# Minibinder mutations against a Clostridiaceae thioredoxin

The target was thioredoxin from Clostridiaceae.

Target sequence: MLEVNGLNFDKEVLGEGKLVVADFWASWCNPCKMLMSILSEVSEEMGEKVKFVKINVEDNPQLAQKFNVKNLPTLMVFNEGELKDMMVGFKPKPQVKSFVQKNL

Starting binder sequence: GPFSEEQLRRVRRALRVYYRLKVGVDVGDEEFERVYELFVRVVSPEDFERLARADDNDFHELIERLFREFMEALEQ

Predicted starting complex, target first:
Amino acid sequence: MLEVNGLNFDKEVLGEGKLVVADFWASWCNPCKMLMSILSEVSEEMGEKVKFVKINVEDNPQLAQKFNVKNLPTLMVFNEGELKDMMVGFKPKPQVKSFVQKNL
Amino acid sequence: GPFSEEQLRRVRRALRVYYRLKVGVDVGDEEFERVYELFVRVVSPEDFERLARADDNDFHELIERLFREFMEALEQ
């Protein structure tokens, strides 16, 4: 899963033509790590329809502030440069998969 | 001391992130040290011990709850 920071966010997330799912996470956050494992599985099942990226909030506080991230983990869906949807907190794989699919 | 350096580092890292998210600005190291010292005093010694010694699964839930309580206490 591609690591995104303030230097490449505009190119990799806002400039991406297909749907982007951005995972905001932190190193101490075990539910974040569990969610990343789920996202890896969902990414394999969905093929190249969706681009998955991760944003470390410890290293990118300005991005987290810009999008008003208050809790971890948080998934954000971007389409054509616009924030389209958001899921706050850990959810099991079926709910994560449905969340991504409803935004396709 | 009673806690390892790694245990205290995890608490500091998490506290700093939540504080930045709540107040909406980056704080410098000196201001954060004052925030950390205040956090240690505001949470009970029992809660701080539970937090510092928590396994990875419990730590996330504890820090989010204790941070919320900490900020609520500051607003009193």

Every structure and binding outcome described here was predicted by computation rather than measured.

## 1. Ala14Pro

The binder's Ala14Pro variant was predicted to bind the target worse than the starting design, which remained the current lead. Neither could be placed reliably on the target, so contacts offered no explanation. Position 14 lay in the binder's first helix, which proline may have distorted.

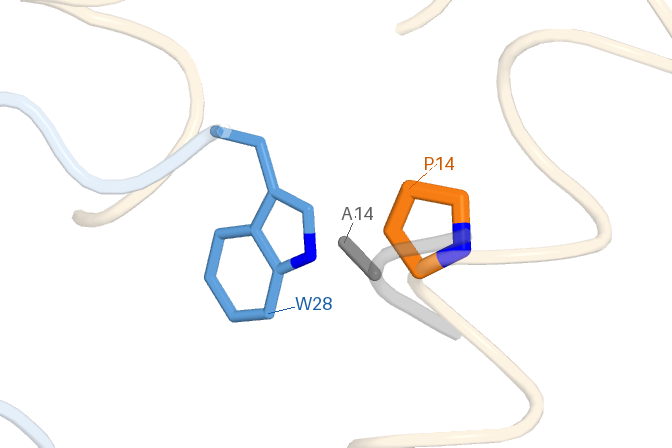
Ala14Pro beside target Trp28, with the old side chain gray, the new one orange and the target blue. These views use one predicted model apiece and draw its polar contacts as dashes; only those that persist from model to model count as bonds in the text.

## 2. Leu21Gly and His60Arg

With Leu21Gly and His60Arg installed, the candidate was a weaker predicted binder and was dropped. It too lacked a dependable binding position. Glycine may have loosened the first helix, but its effect could not be separated from that of arginine in the fourth.

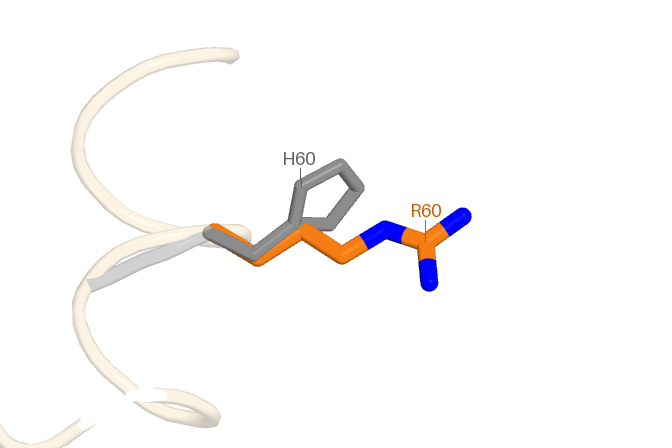
His60Arg, with the old binder laid onto the new pose and no target residue close enough to draw.

## 3. His60Gln

Predicted affinity for His60Gln was greatly improved, and this candidate became the current lead. A well-defined complex appeared, in which binder Gln60 hydrogen-bonded to target Trp28 and rested against target Cys29 and Pro31. A flexible, neutral amide probably suited this partly nonpolar patch better than histidine's rigid ring.

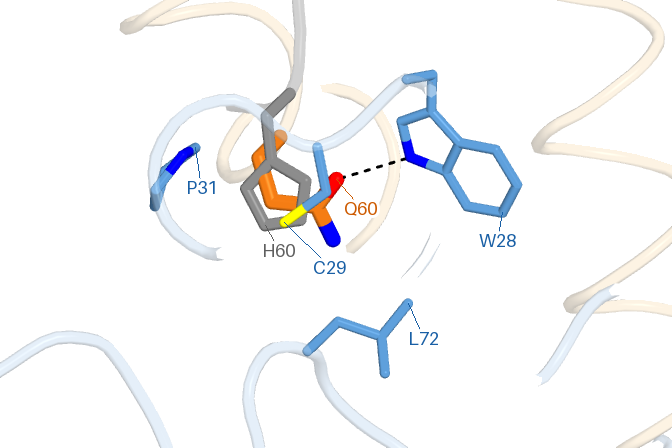
His60Gln with target Trp28, Cys29, Pro31 and Leu72.

## 4. Arg10Glu, Leu21Ile and Glu64Lys

The variant carrying Arg10Glu, Leu21Ile and Glu64Lys was predicted to bind far worse than the current lead and was discarded. Binder Arg10 had lain against target Trp28, and binder Leu21 against target Ala64. Binder Glu64, in the fourth helix, had hydrogen-bonded to target Asn71 and the Leu72 backbone. No reliable complex remained, and either charge reversal or isoleucine's different branching could have contributed.

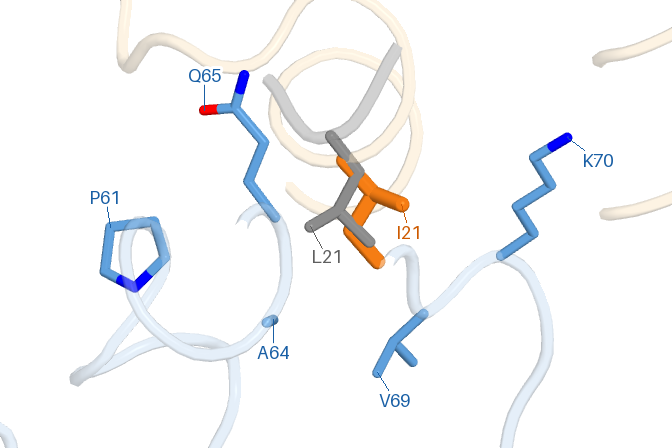
Leu21Ile laid onto the earlier pose, with target Pro61, Ala64, Gln65, Val69 and Lys70.

## 5. Arg13Gln, Asp26Leu and Glu64Arg

With Arg13Gln, Asp26Leu and Glu64Arg in place, predicted binding was far inferior, and the current lead stood. Binder Arg13, in the first helix, had formed a hydrogen bond to target Ser27 and a salt bridge to target Glu58, while the binder's loop residue Asp26 had made no lasting contact. The complex became uncertain, perhaps because glutamine could not keep the salt bridge, or because position 64 again turned positive near target Lys70.

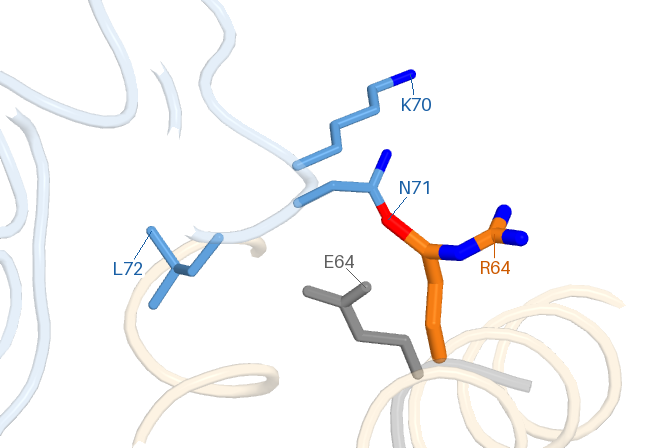
Glu64Arg with target Lys70, Asn71 and Leu72.

## 6. Val17Thr and Leu21Phe

Predicted affinity for Val17Thr with Leu21Phe was improved, and both were carried forward. Binder Val17 had touched target Trp28 and Glu58; threonine stayed against Trp28 and added a hydrogen bond to it. Binder Phe21 traded leucine's contact with target Ala64 for a broad patch of Val57, Val69, Lys70, Asn71 and Leu72, and its backbone hydrogen-bonded to Lys70. The ring plausibly covered more nonpolar surface, although neither mutation was tried alone.

Elsewhere, binder Asp26 reached target Pro61, and binder Glu64 lost its hold on target Asn71. Binder Gln60 now leaned on target Trp28 and hydrogen-bonded to the Leu72 backbone instead.

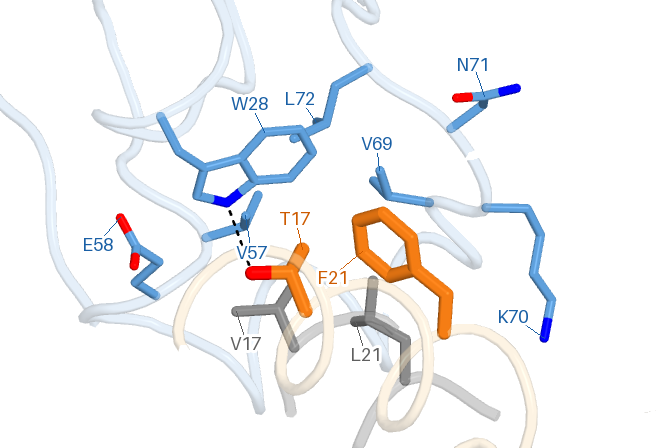
Leu21Phe and Val17Thr with target Trp28, Val57, Glu58 and Val69 through Leu72.

## 7. Phe21Tyr

The Phe21Tyr variant was predicted to be a far worse binder than the current lead and was not kept. Binder Phe21 had nestled between target Val57 and the Val69 to Leu72 loop, whereas tyrosine left no trustworthy complex. Only a hydroxyl had been added, suggesting that the site lacked either room or a hydrogen-bond partner for it.

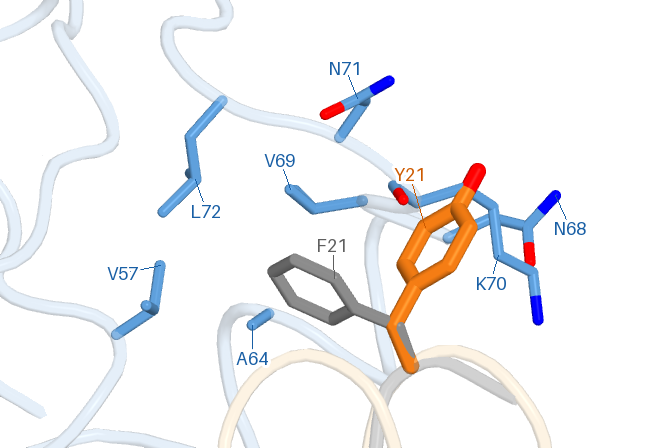
Phe21Tyr laid onto the earlier pose, with target Val57, Ala64 and Asn68 through Leu72.

## 8. Arg20His, Phe59Thr and Glu64Tyr

With Arg20His, Phe59Thr and Glu64Tyr installed, the binder was expected to prove far inferior and was set aside. Binder Arg20, in the first helix, had hydrogen-bonded to the target's Glu58 backbone and lain on Pro61. From the fourth helix, binder Phe59 had pressed against target Trp28, while binder Glu64 only grazed target Asn71. The candidate had no settled position. Losing the ring beside Trp28 was one plausible cause, but it was not isolated.

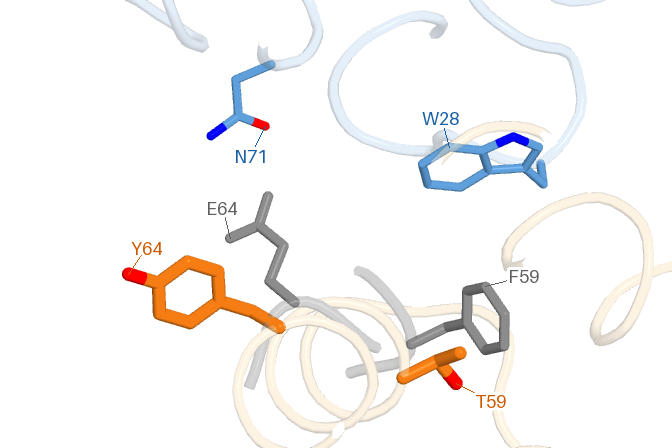
Glu64Tyr and Phe59Thr laid onto the earlier pose, with target Trp28 and Asn71.

## 9. Asp56Thr and Gln60Ile

Predicted affinity for Asp56Thr with Gln60Ile was severely compromised, so neither was retained. The binder's loop residue Asp56 had touched target Asn30, and binder Gln60 had sat against target Trp28 and Pro31. Isoleucine's side chain could not reproduce glutamine's hydrogen bond to the target's Leu72 backbone, which may partly explain why no reliable complex emerged.

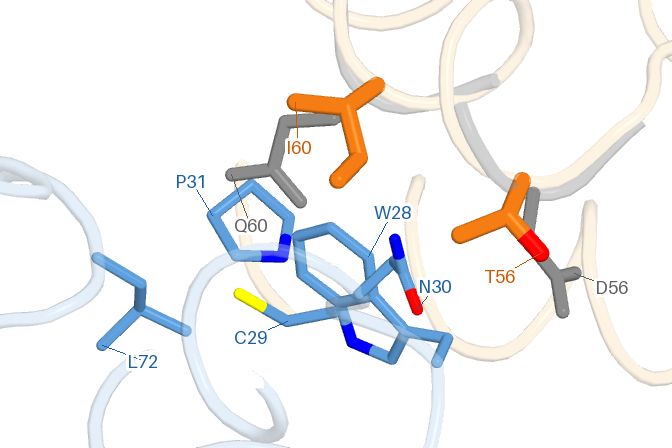
Gln60Ile and Asp56Thr laid onto the earlier pose, with target Trp28 through Pro31 and Leu72.

## 10. Ile63Leu

The Ile63Leu variant was predicted to bind about as well as the current lead, which stayed in place. Binder Ile63, in the fourth helix, had only brushed target Trp28, and leucine made no consistent contact. A swap between similar side chains at this fringe position apparently mattered little.

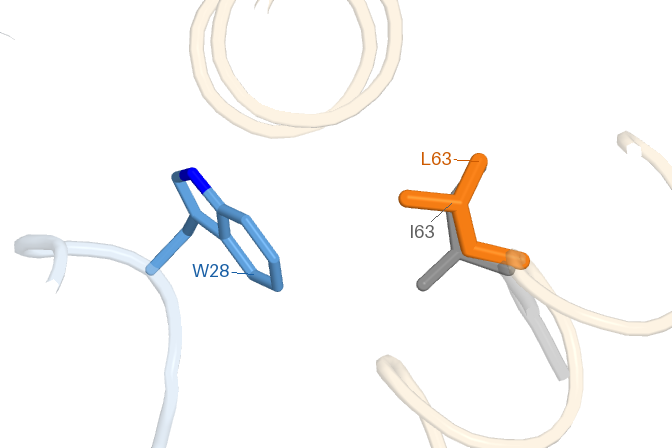
Ile63Leu beside target Trp28.

## 11. Asp56His

With Asp56His installed, the candidate was an inferior predicted binder and was dropped. Both the old and new binder residues rested against target Asn30, so the contacts did not explain the decline.

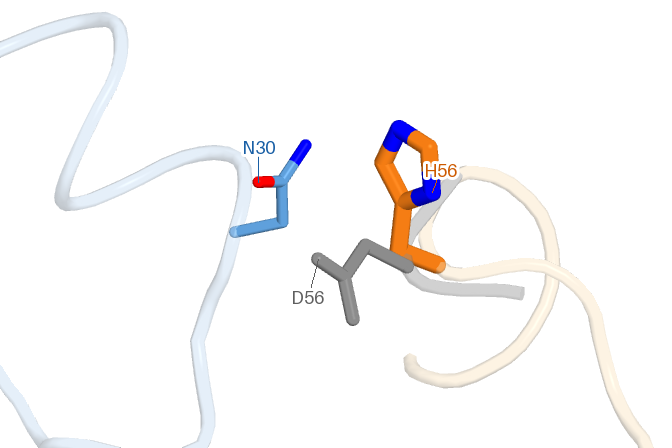
Asp56His beside target Asn30.

## 12. Arg20Gln

Predicted affinity for Arg20Gln was essentially unaltered, and the current lead was kept. Binder Gln20 lost arginine's hydrogen bond to the target's Glu58 backbone and only skimmed Pro61. That bond and the positive charge therefore seemed dispensable.

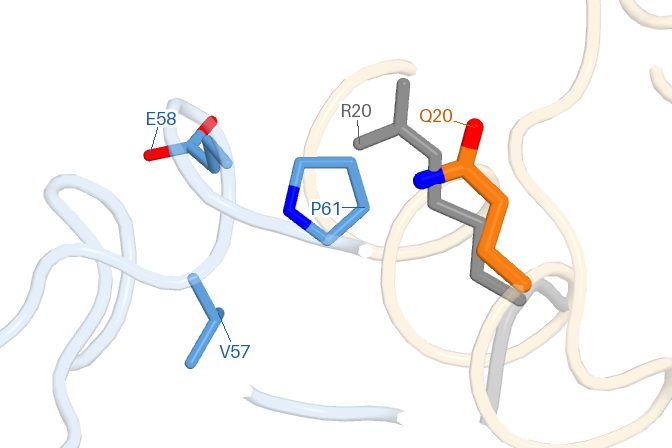
Arg20Gln with target Val57, Glu58 and Pro61.

## 13. Phe21Leu, Asn57Leu and Glu64Gln

The variant combining Phe21Leu, Asn57Leu and Glu64Gln was predicted to bind far worse than the current lead and was rejected. Binder Leu21 fell back to target Ala64, giving up the broad patch that phenylalanine had covered. The binder's loop residue 57 exchanged a hydrogen bond to target Asn30 for contact with Pro31, and binder Asp26 left target Pro61.

Binder Gln64 gained a hydrogen bond to target Asn71, binder Asp56 gained one to target Asn30, and binder Arg13 reached target Trp28. These gains apparently could not offset the losses, though no single mutation could be blamed.

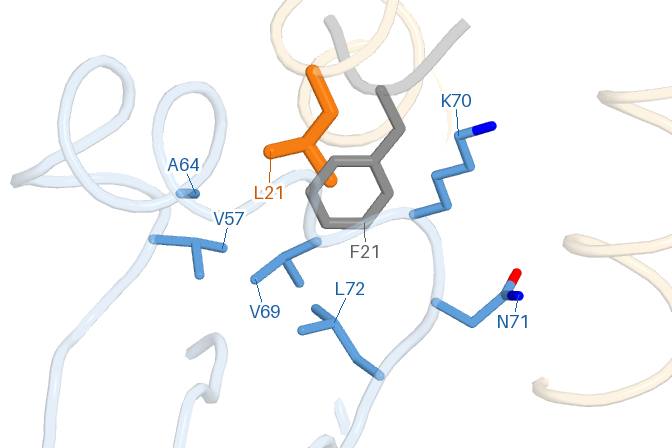
Phe21Leu with target Val57, Ala64 and Val69 through Leu72.

## 14. Arg13Asp, Ala14Leu and Phe21Tyr

With Arg13Asp, Ala14Leu and Phe21Tyr in place, predicted binding was far inferior, and the candidate was discarded. Binder Arg13 had hydrogen-bonded to target Ser27, and binder Ala14 had sat against target Trp28. No dependable complex formed. Aspartate may have repelled target Glu58 and leucine may have crowded Trp28, but Phe21Tyr alone had already caused a large decline.

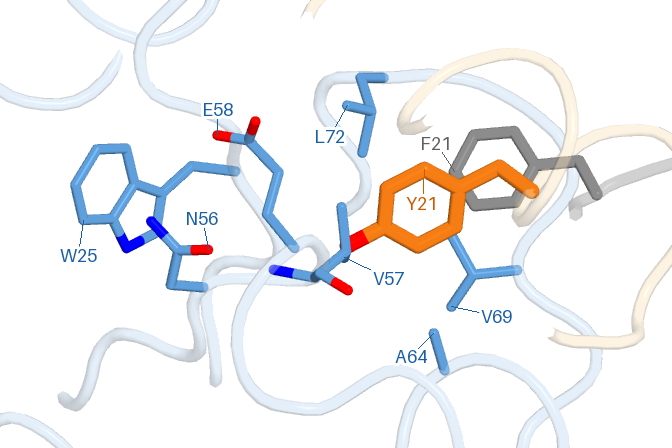
Phe21Tyr laid onto the earlier pose, with target Trp25, Asn56, Val57, Glu58, Ala64, Val69 and Leu72.

## 15. Arg20Leu

Predicted affinity for Arg20Leu was improved, making this candidate the current lead. Binder Leu20 gave up the hydrogen bond to the target's Glu58 backbone but kept contact with Pro61. Since glutamine had brought no gain, the benefit probably came from a nonpolar side chain meeting the proline ring, rather than from removing the charge. Binder Arg10 also regained contact with target Trp28, while binder Arg13 and Thr17 lost their hydrogen bonds to target Ser27 and Trp28, respectively.

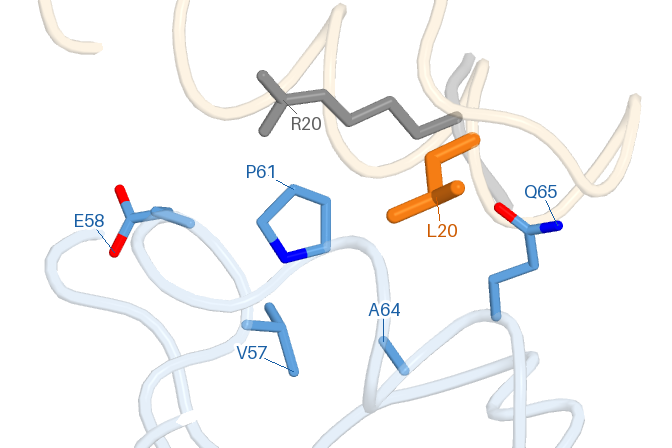
Arg20Leu with target Val57, Glu58, Pro61, Ala64 and Gln65.

## 16. Ala14Gly, Gly24Glu and Gln60Lys

The variant with Ala14Gly, Gly24Glu and Gln60Lys was predicted to be a far worse binder than the current lead and was not kept. It could not be positioned reliably. Glycine removed the binder's methyl group beside target Trp28, and lysine put a charge where binder Gln60 had fitted against target Trp28 and Pro31. Glutamate may also have strained the binder loop in which the Gly24 backbone had hydrogen-bonded to target Gln65. Any of these could have contributed.

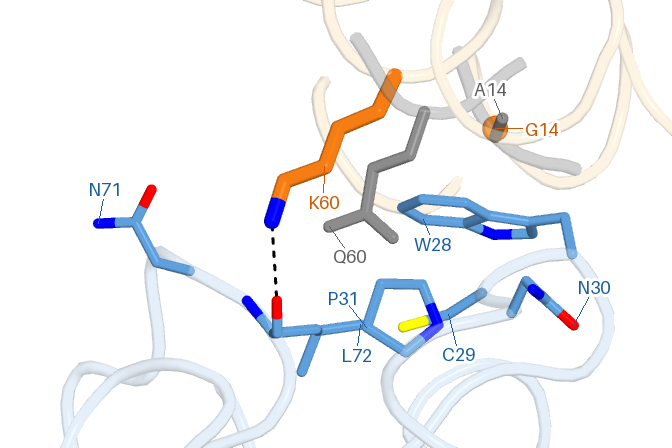
Gln60Lys and Ala14Gly laid onto the earlier pose, with target Trp28 through Pro31, Asn71 and Leu72.

## 17. Asp26Ile, Gly28Thr and Asp56Ala

With the loop mutations Asp26Ile, Gly28Thr and Asp56Ala installed, the candidate was a superior predicted binder and became the current lead. Binder Asp26 had touched only target Pro61, whereas isoleucine also reached Gln62 and Gln65. Binder position 28 made no lasting contact before or after, and binder Ala56 kept only a faint touch on target Asn30. Isoleucine's wider nonpolar coverage of the target helix was a plausible source of the gain, though it was not tested separately.

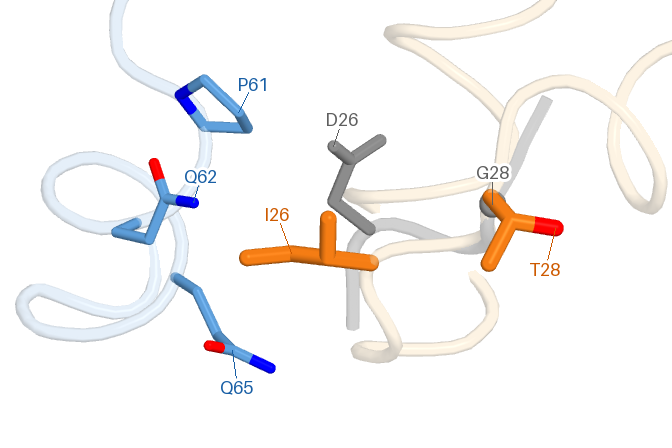
Asp26Ile and Gly28Thr with target Pro61, Gln62 and Gln65.

## 18. Phe59Tyr

Predicted affinity for Phe59Tyr was compromised, and the current lead stood. Binder Phe59 had pressed against target Trp28, but tyrosine hardly reached it, and binder Gln60 slipped off target Cys29 and Pro31. Binder Thr17 regained its hydrogen bond to Trp28 and binder Ala56 settled against target Asn30, apparently without compensating. The added hydroxyl may have shifted the ring and its neighbor.

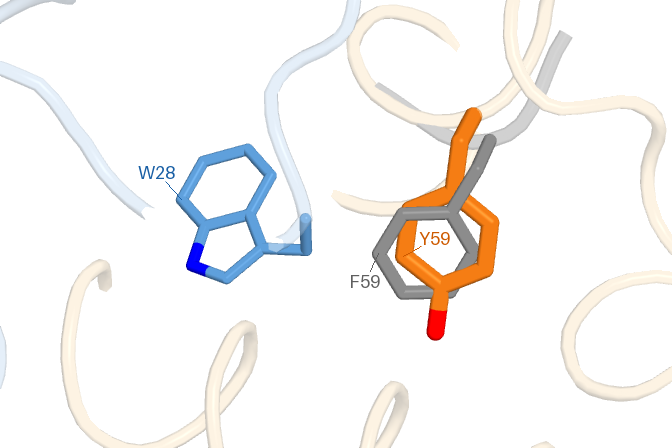
Phe59Tyr beside target Trp28.

## The final design and the target's preferences

Candidate 17 was the best overall, with a confidently modelled interface and far better predicted binding than the starting design. It carried Val17Thr, Arg20Leu, Leu21Phe, Asp26Ile, Gly28Thr, Asp56Ala and His60Gln.

Final binder sequence: GPFSEEQLRRVRRALRTYYLFKVGVIVTDEEFERVYELFVRVVSPEDFERLARADANDFQELIERLFREFMEALEQ

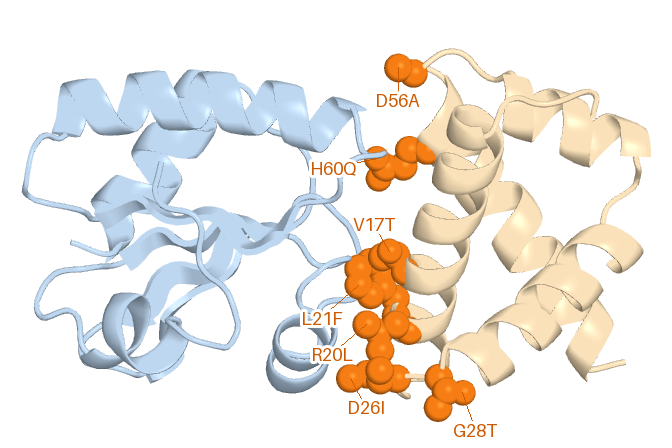
The final complex, with the target pale blue, the binder pale orange and side chains that differ from the start as orange spheres.

The predictions favored a binder that surrounded target Trp28, here with Arg10, Ala14, Thr17, Tyr18, Phe59 and Gln60. Glutamine was the best residue tried at binder position 60, where it combined close packing with a hydrogen bond to the target's Leu72 backbone. They also favored phenylalanine at binder position 21, against the target's Val69 to Leu72 loop, and nonpolar side chains at binder positions 20 and 26, over target Pro61.

Polar contacts completed the modelled interface: binder Arg13 formed salt bridges with target Glu58 and Asp59, binder Asn57 hydrogen-bonded to target Asn30, and the binder's Gly24 backbone to target Gln65. None of these residues was varied alone, so their individual importance remained uncertain.

The predictions disfavored tyrosine at binder position 59 and especially 21, proline at 14 and histidine at 56. Charge reversals at binder positions 10, 13 and 64, and arginine, lysine or isoleucine at 60, also appeared in poorer candidates, but only alongside other mutations.